# Mutating an antibody Fv against ribosomal protein bS20

The target was small ribosomal subunit protein bS20 from Phycisphaerae: MALPNNESTKKRVRQTVRRTALNRWRKLRLKTQTQTFESSLRGDDVGEATTQFRRLCRVLDKMSHTPILHRNTAARRKARMHARLKAMQEAAAA

The starting binder was an antibody Fv: VH: EVKLLESGGGLVKPGGSLKLSCTASGISFSTAEASWVRQIPEKRLEWVASISKDGNLYYPDSVAGRFTISRDNVRNILYLQMSSLRSEDTALYYCARDSSMSYWGQGTLVTVSS VL: DIVMTQAAFSNPVTLGTSASISCRSTKSLVDSDGDIPLYWYLQKPGQSPQLLIYQGSYRYSGVPNRFSSSGSGTDFTLRISRVEAEDVGVYYCAQSLNNRPTFGGGTKLEIK

Structure prediction before any mutation:
């Protein structure tokens, strides 16, 4: 075949552009929520940090079902972020 | 050690005005939500004002237009300006700090009576 | 506004046994993000309220693990295992959905 099917090629390009845009939005959502949680850890409102931790965990779980994040990476990040929240909670009690 | 201390309470006639202050040590009012809560006949707690970290103000309908919450981040003081006071506003007024109201002062008594 | 309802008194309890305090809201407290802005406070005689539980079920720093909170959208229970004499006081539930907090009427815990 000297030339590809123009309609089939255009369809594949459109699908690739949509998937690429979707994955960029997913990465941005995860990055934004991670930064929001990290900012809350630098504050002194444990209730706010707890809220942002729960939201970060929900985003990590959702993204672990997509190509941008492996489930093992999501689990590791949740455990590390949970440990940071616990440290903040313990410092507030001291 | 975190401490909150309210002041400015007293006896006021109906229709009068009063400004409450809350000083804080060991914690800043600029970094989280702050609120005023009153305790009516010793048992009932009623929220009356909040200021968010970003400066948004919130009030219940019972005091909207009569009470104003503000803060001075330099002096670390939270205020409640009360006007058009009514007998129903008689209560012990507490300041409280952060989104979960983790810190409370001891309260300052406001009595509205002719 | 969301009304939070509590009984004024718990059944008197024997030291060392469990107590439960119920709270009901007129509207589901689950927000659009899936968070539950439900809180429990204790007011000991002659003291200001103190936070026990925040965001549905989290114990505040320094609160003993014998305090726990459970429940769903409109029905919530604070459980105190191994009640001690210092637990005497009035327990308030509260919600902060939509930045408009409301408190229950309080439940007095009594020791036999």
């Amino acid at each position: 075949m000297a030339l590809p099917n123009n309609e089939s090629t255009k369809k594949r390009v459109r699908q690739t552009v949509r998937r690429t845009a979707l994955n960029r939005w997913r990465k941005l959502r995860l990055k934004t929520q991670t930064q929001t949680f990290e900012s809350s850890l630098r504050g002194d409102d444990v209730g706010e940090a707890t809220t942002q931790f729960r939201r970060l965990c929900r985003v990590l779980d959702k993204m672990s079902h997509t190509p941008i994040l492996h489930r093992n990476t999501a689990a590791r990040r949740k455990a590390r972020m949970h440990a940071r929240l616990k440290a903040m909670q313990e410092a507030a009690a001291a | 050690e975190v401490k909150l201390l309210e002041s400015g309470g007293g006896l006021v006639k109906p229709g009068g005005s009063l400004k409450l202050s809350c000083t804080a040590s060991g914690i800043s009012f600029s970094t989280a939500e702050a609120s005023w809560v009153r305790q009516i006949p010793e048992k009932r707690l009623e929220w009356v004002a909040s200021i968010s970290k970003d400066g948004n103000l919130y009030y219940p309908d019972s005091v909207a237009g009569r009470f104003t919450i503000s803060r001075d981040n330099v002096r670390n003081i939270l205020y409640l300006q009360m006007s058009s006071l009514r007998s129903e506003d008689t209560a012990l007024y507490y300041c409280a700090r952060d989104s979960s109201m983790s810190y409370w002062g001891q309260g300052t008594l406001v009595t509205v009576s002719s | 506004d969301i009304v939070m309802t509590q009984a004024a008194f718990s059944n008197p309890v024997t030291l060392g046994t469990s107590a439960s305090i119920s709270c009901r809201s007129t509207k589901s407290l689950v927000d659009s993000d899936g968070d539950i802005p439900l809180y429990w406070y204790l007011q000991k005689p002659g003291q200001s309220p103190q936070l026990l539980i925040y965001q549905g079920s989290y114990r505040y720093s320094g609160v003993p693990n014998r305090f726990s909170s459970s429940g769903s959208g409109t029905d919530f229970t604070l459980r105190i295992s191994r009640v001690e004499a210092e637990d005497v006081g009035v327990y308030y539930c509260a919600q902060s959905l939509n930045n408009r907090p409301t408190f229950g009427g309080g439940t007095k815990l009594e020791i036999k």

The site combined an acidic loop (D44, D45), a helix bearing G47, T50, T51, R54, R55 and R58, and a helical stretch around Q89. Antibody residues are marked HC (heavy chain) or LC (light chain) and numbered sequentially along each chain; unmarked residues are the target's. All structures and binding effects here were computed, not measured.

## 1. HC A32H + LC D35Y + LC I36L

HC A32 rested against D45, LC D35 formed salt bridges with R55 and R58, and LC I36 grazed R54. Together, the mutations seemed very unfavorable to predicted binding. No reliable pose emerged, though losing the salt bridges was a plausible cause.

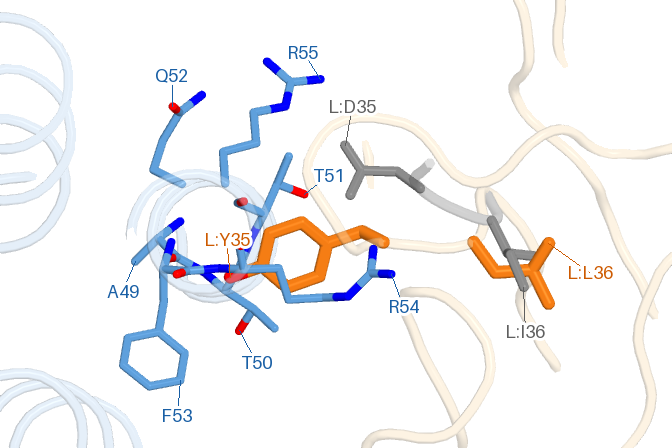
LC D35Y and LC I36L overlaid on the earlier pose near R54 and R55, with old side chains gray, new ones orange and target residues blue. The close-ups each come from a single predicted structure, whose polar contacts are dashed; the text counts only contacts that most of the models share.

## 2. LC D33E + LC D35Y + LC Y58E

LC D33 and LC D35 both paired with R55 and contacted R58, while LC Y58 lay against T50 and R54. In predicted binding, this was a large step backward. The pose was uncertain, but adding glutamates apparently could not offset the other changes.

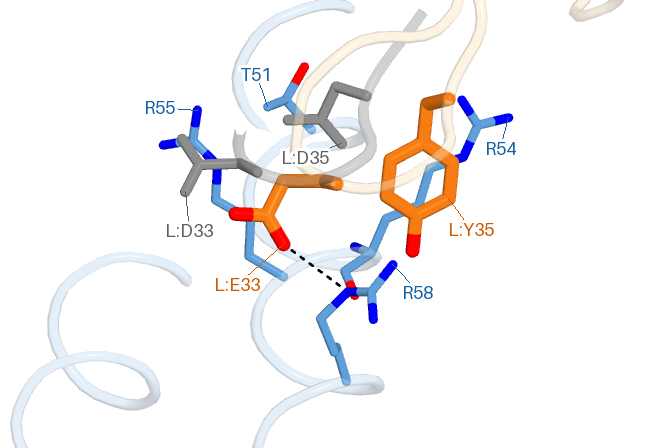
LC D33E and LC D35Y beside R54, R55 and R58.

## 3. HC D98G

HC D98, in CDR-H3, pressed against the similarly charged D45. The computed verdict was much weaker binding. Removing a repulsion might have been expected to help, and no dependable pose was available to explain the result.

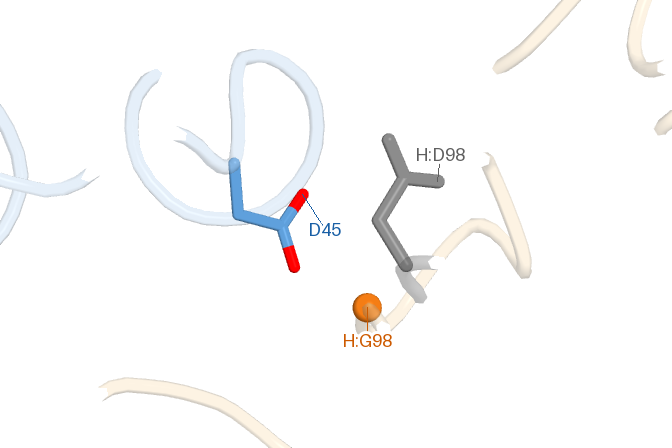
HC D98G beside D45.

## 4. HC I27V + HC R97N + LC D31Y + LC I36F

HC R97 formed a salt bridge with D44, while HC I27, LC D31 and LC I36 brushed D44, R55 and R54, respectively. The set appeared highly unfavorable to modelled binding. The binder could not be placed reliably, leaving the lost arginine as only a suspect.

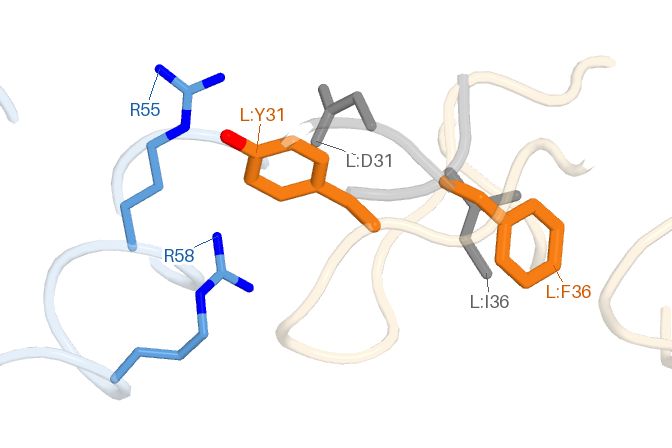
LC D31Y and LC I36F overlaid on the earlier pose near R55 and R58.

## 5. HC T31N + HC D98G + LC D33K

HC T31 hydrogen-bonded to D44, HC D98 touched D45, and LC D33 paired with R55. Predicted binding fell short of the current lead. The pose was again unresolved, although lysine facing arginines may have been repelled.

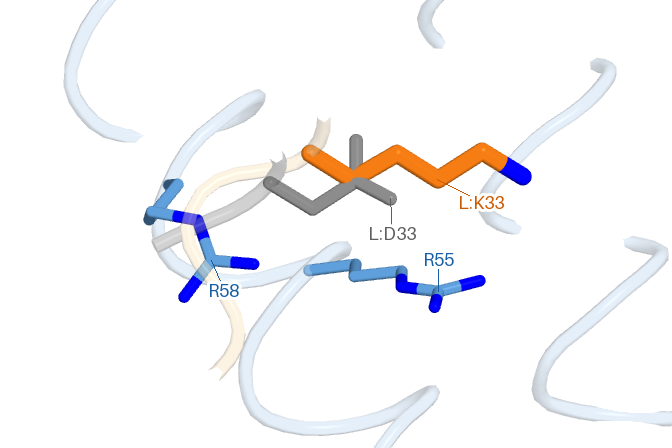
LC D33K beside R55 and R58.

## 6. LC Y54G + LC S57D + LC S61V

Framework residue LC Y54 touched G47 and hydrogen-bonded to T50 and Q89. In CDR-L2, LC S57 had no lasting contact, and LC S61 met A93 and the Q89 backbone. The verdict was a large predicted improvement, making this the current lead.

The pose shifted. LC G54 lost the tyrosine's contacts, LC D57 formed a salt bridge with R54, and LC V61 nestled against Q89 and E90. HC Y103 reached A92, while HC S99 let go of D45. Removing the ring may have let the binder settle around the new charge pair, but no mutation was tested alone.

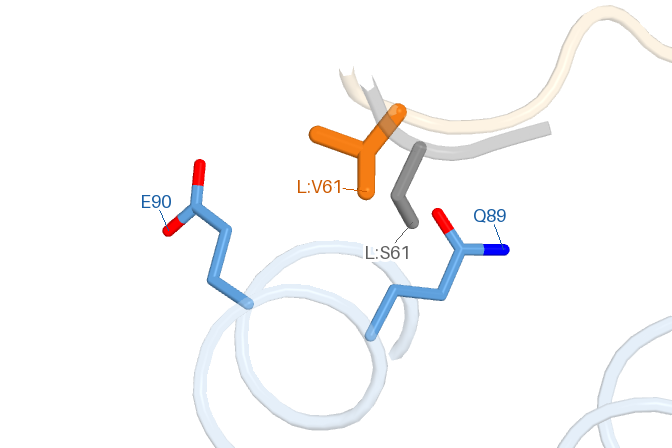
LC S61V near Q89 and E90, with the old binder overlaid on the new pose.

## 7. HC S102D

HC S102 skimmed V46 and G47. Placed in the current lead, the aspartate seemed strongly unfavorable to predicted binding. No trustworthy pose resulted; extra negative charge near HC D98 and D45 may have been too much.

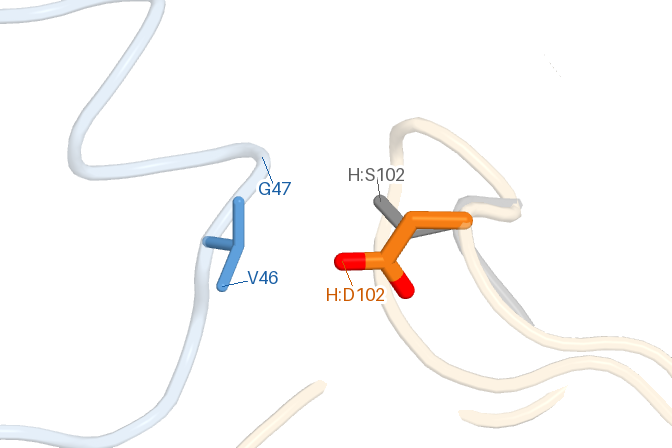
HC S102D overlaid on the earlier pose near V46 and G47.

## 8. HC D98R + LC D33W + LC G34P + LC Y60F

HC D98 hydrogen-bonded to the G47 backbone, LC D33 and LC G34 held the R55/R58 patch, and LC Y60 leaned on V46 and T50. For modelled binding, this was a major setback.

In a shifted pose, LC W33 and LC P34 reached V59, but HC R98 only grazed D45 and LC F60 only grazed G47. The new packing probably did not repay what was lost, including HC Y103's contact with A92.

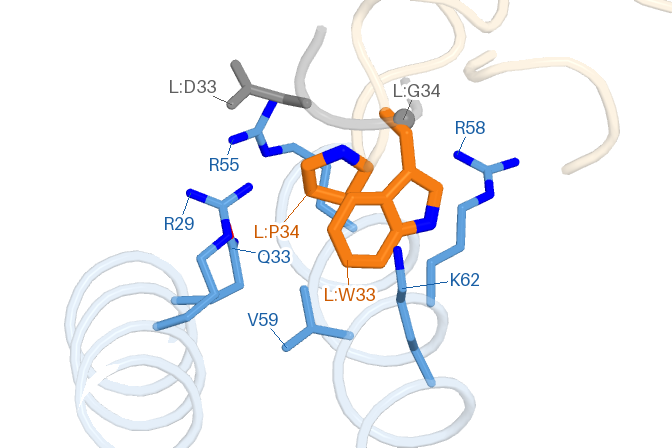
LC D33W and LC G34P near R55, R58, V59 and K62, with the old binder overlaid on the new pose.

## 9. HC E33P

HC E33, in CDR-H1, lay at the fringe of D45. The computed verdict was better binding, and the mutation was carried forward. Proline made similarly little contact, but HC S99 regained its hydrogen bonds to D45. Removing a nearby negative charge or stiffening the loop may have helped.

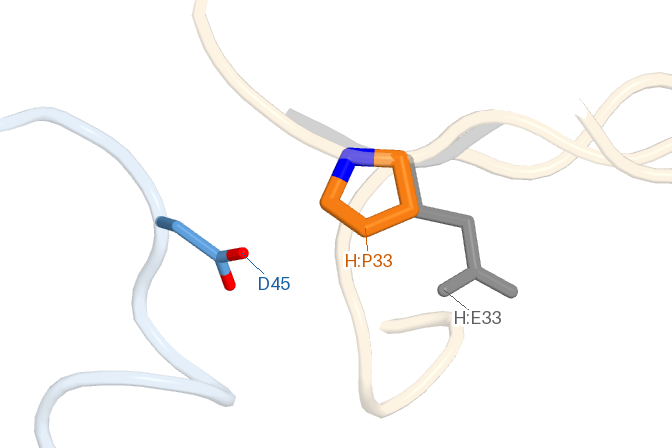
HC E33P beside D45.

## 10. HC D98G + HC S102D + LC D33I + LC P101V

HC D98 crowded D45, HC S102 brushed V46 and G47, LC D33 paired with R55, and LC P101 had no stable target contact. The combination appeared favorable to predicted binding and became the current lead.

HC G98 scarcely met D45, HC D102 sat near it, LC I33 packed against R55, and LC V101 stayed off the target. HC Y103 and LC Q55 gained hydrogen bonds to the backbones of A92 and G47, respectively. Each HC mutation had hurt alone in earlier backgrounds. Perhaps relocating the aspartate was tolerated where deleting or adding one was not, though HC P33 and the LC mutations could also have been responsible.

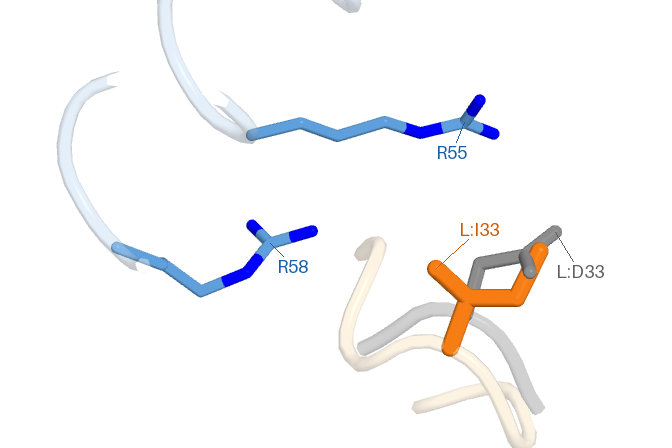
LC D33I beside R55 and R58.

## 11. LC Q55W

LC Q55 lay against T50 and hydrogen-bonded to T51 and the G47 backbone. In predicted binding, tryptophan was a long step backward. It kept only packing with T51, and LC Y58 lost its packing with R54. This spot likely suited a slimmer, polar side chain.

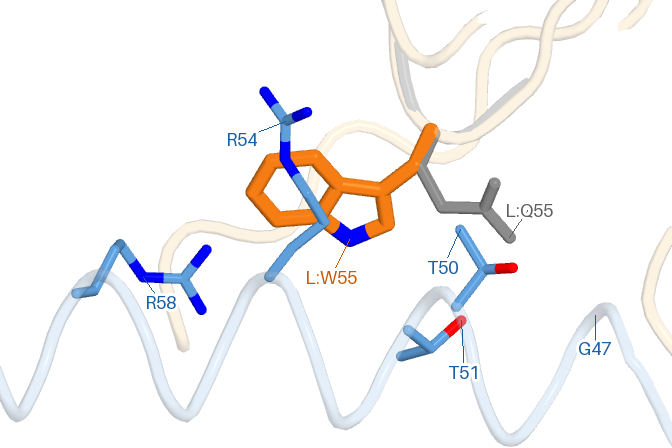
LC Q55W among G47, T50, T51, R54 and R58.

## 12. LC D57F

LC D57 formed a salt bridge with R54. The modelled verdict was weaker binding. Phenylalanine hardly reached R54, and LC Q55 and LC Y60 lost contacts too, suggesting that aspartate helped seat the whole loop.

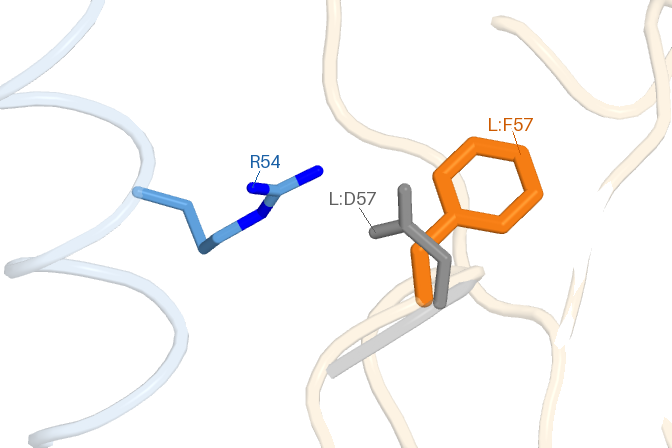
LC D57F beside R54.

## 13. LC D57E

Here the aspartate facing R54 was lengthened by one carbon. This seemed unfavorable to predicted binding. Glutamate kept the salt bridge, yet LC Q55 and LC Y60 lost the same contacts as with phenylalanine. Length apparently mattered as well as charge.

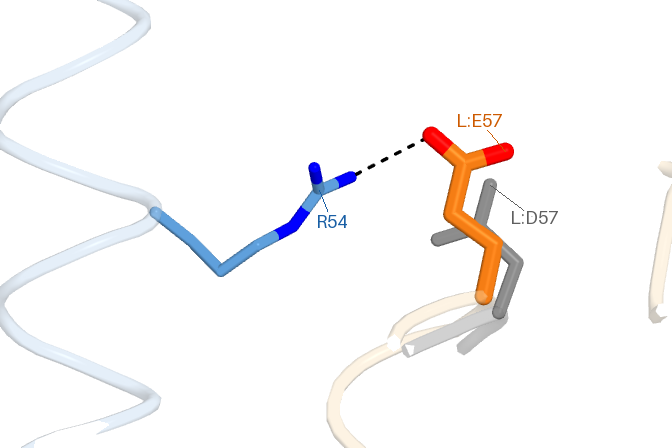
LC D57E beside R54.

## 14. LC D35G

LC D35, in CDR-L1, paired with R55 and R58. Computed binding dropped far below the current lead. Glycine made no lasting contact, and a new salt bridge from LC D31 to R55 did not compensate. An acid bridging these arginines was probably important, consistent with both mutants containing LC D35Y.

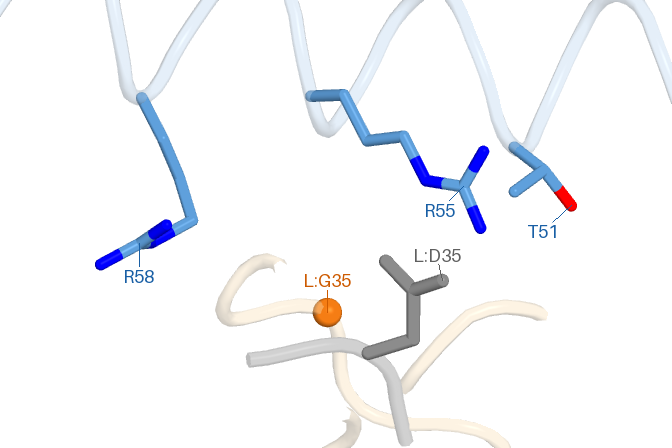
LC D35G near T51, R55 and R58.

## 15. HC T31I + HC G98Y + LC I33R

HC T31 hydrogen-bonded to D44, HC G98 grazed D45, and LC I33 rested on R55. The predicted verdict was much worse binding. HC I31 offered D44 only packing, HC Y98 found no partner, and HC S99 lost its bonds to D45. LC R33 also put positive charge beside R55, so several changes may have contributed.

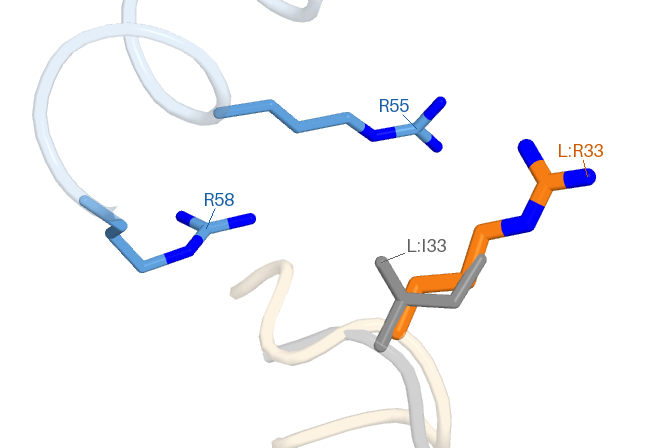
LC I33R beside R55 and R58.

## 16. HC G98S

HC G98 made only glancing contact with D45. Serine appeared unfavorable to modelled binding. It brushed D45 and G47, while HC R97 lost its packing against D44. Glycine may have suited the loop's shape once HC D102 was present, but the contacts left this unclear.

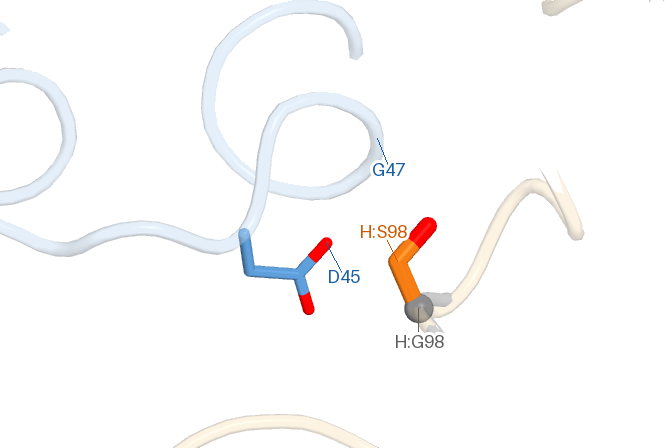
HC G98S near D45 and G47.

## What this target wants from a binder

Mutant 10 was the best overall, with far better predicted binding than the start and a confidently modelled interface. It carried HC E33P + HC D98G + HC S102D + LC D33I + LC Y54G + LC S57D + LC S61V + LC P101V.

Its sequence was: VH: EVKLLESGGGLVKPGGSLKLSCTASGISFSTAPASWVRQIPEKRLEWVASISKDGNLYYPDSVAGRFTISRDNVRNILYLQMSSLRSEDTALYYCARGSSMDYWGQGTLVTVSS VL: DIVMTQAAFSNPVTLGTSASISCRSTKSLVDSIGDIPLYWYLQKPGQSPQLLIGQGDYRYVGVPNRFSSSGSGTDFTLRISRVEAEDVGVYYCAQSLNNRVTFGGGTKLEIK

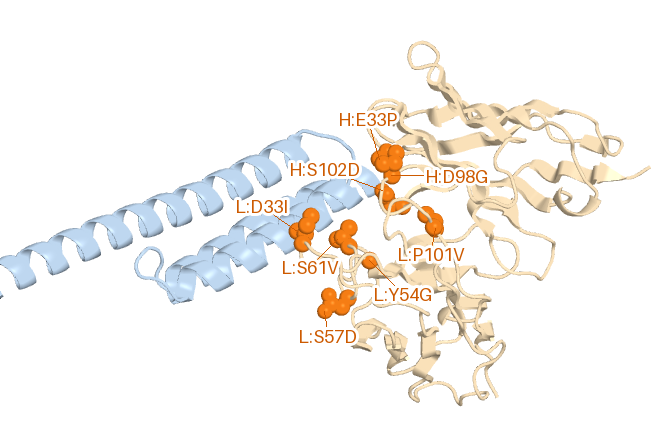
The final complex, with the target pale blue, the binder pale orange and side chains that differ from the start as orange spheres.

The predictions favored acids facing the arginine-rich helix: LC D35 for R55 and R58, and specifically the short LC D57 for R54. They also favored polar LC Q55 beside G47 and T51. The acidic loop was held by positively charged HC R97 and the hydrogen-bond donors HC T31 and HC S99, with proline preferred to glutamate at nearby HC 33. Aromatic LC Y58, LC Y60 and HC Y103, along with LC V61, supplied packing around T50 and from H82 to A92, though their individual contributions were not isolated.

The predictions argued against removing the acid at LC 35, enlarging LC 55 or LC 57 and, more tentatively, placing positive charge at LC 33. HC G98 and HC D102 were favored only together and in the final background, so neither should be borrowed alone.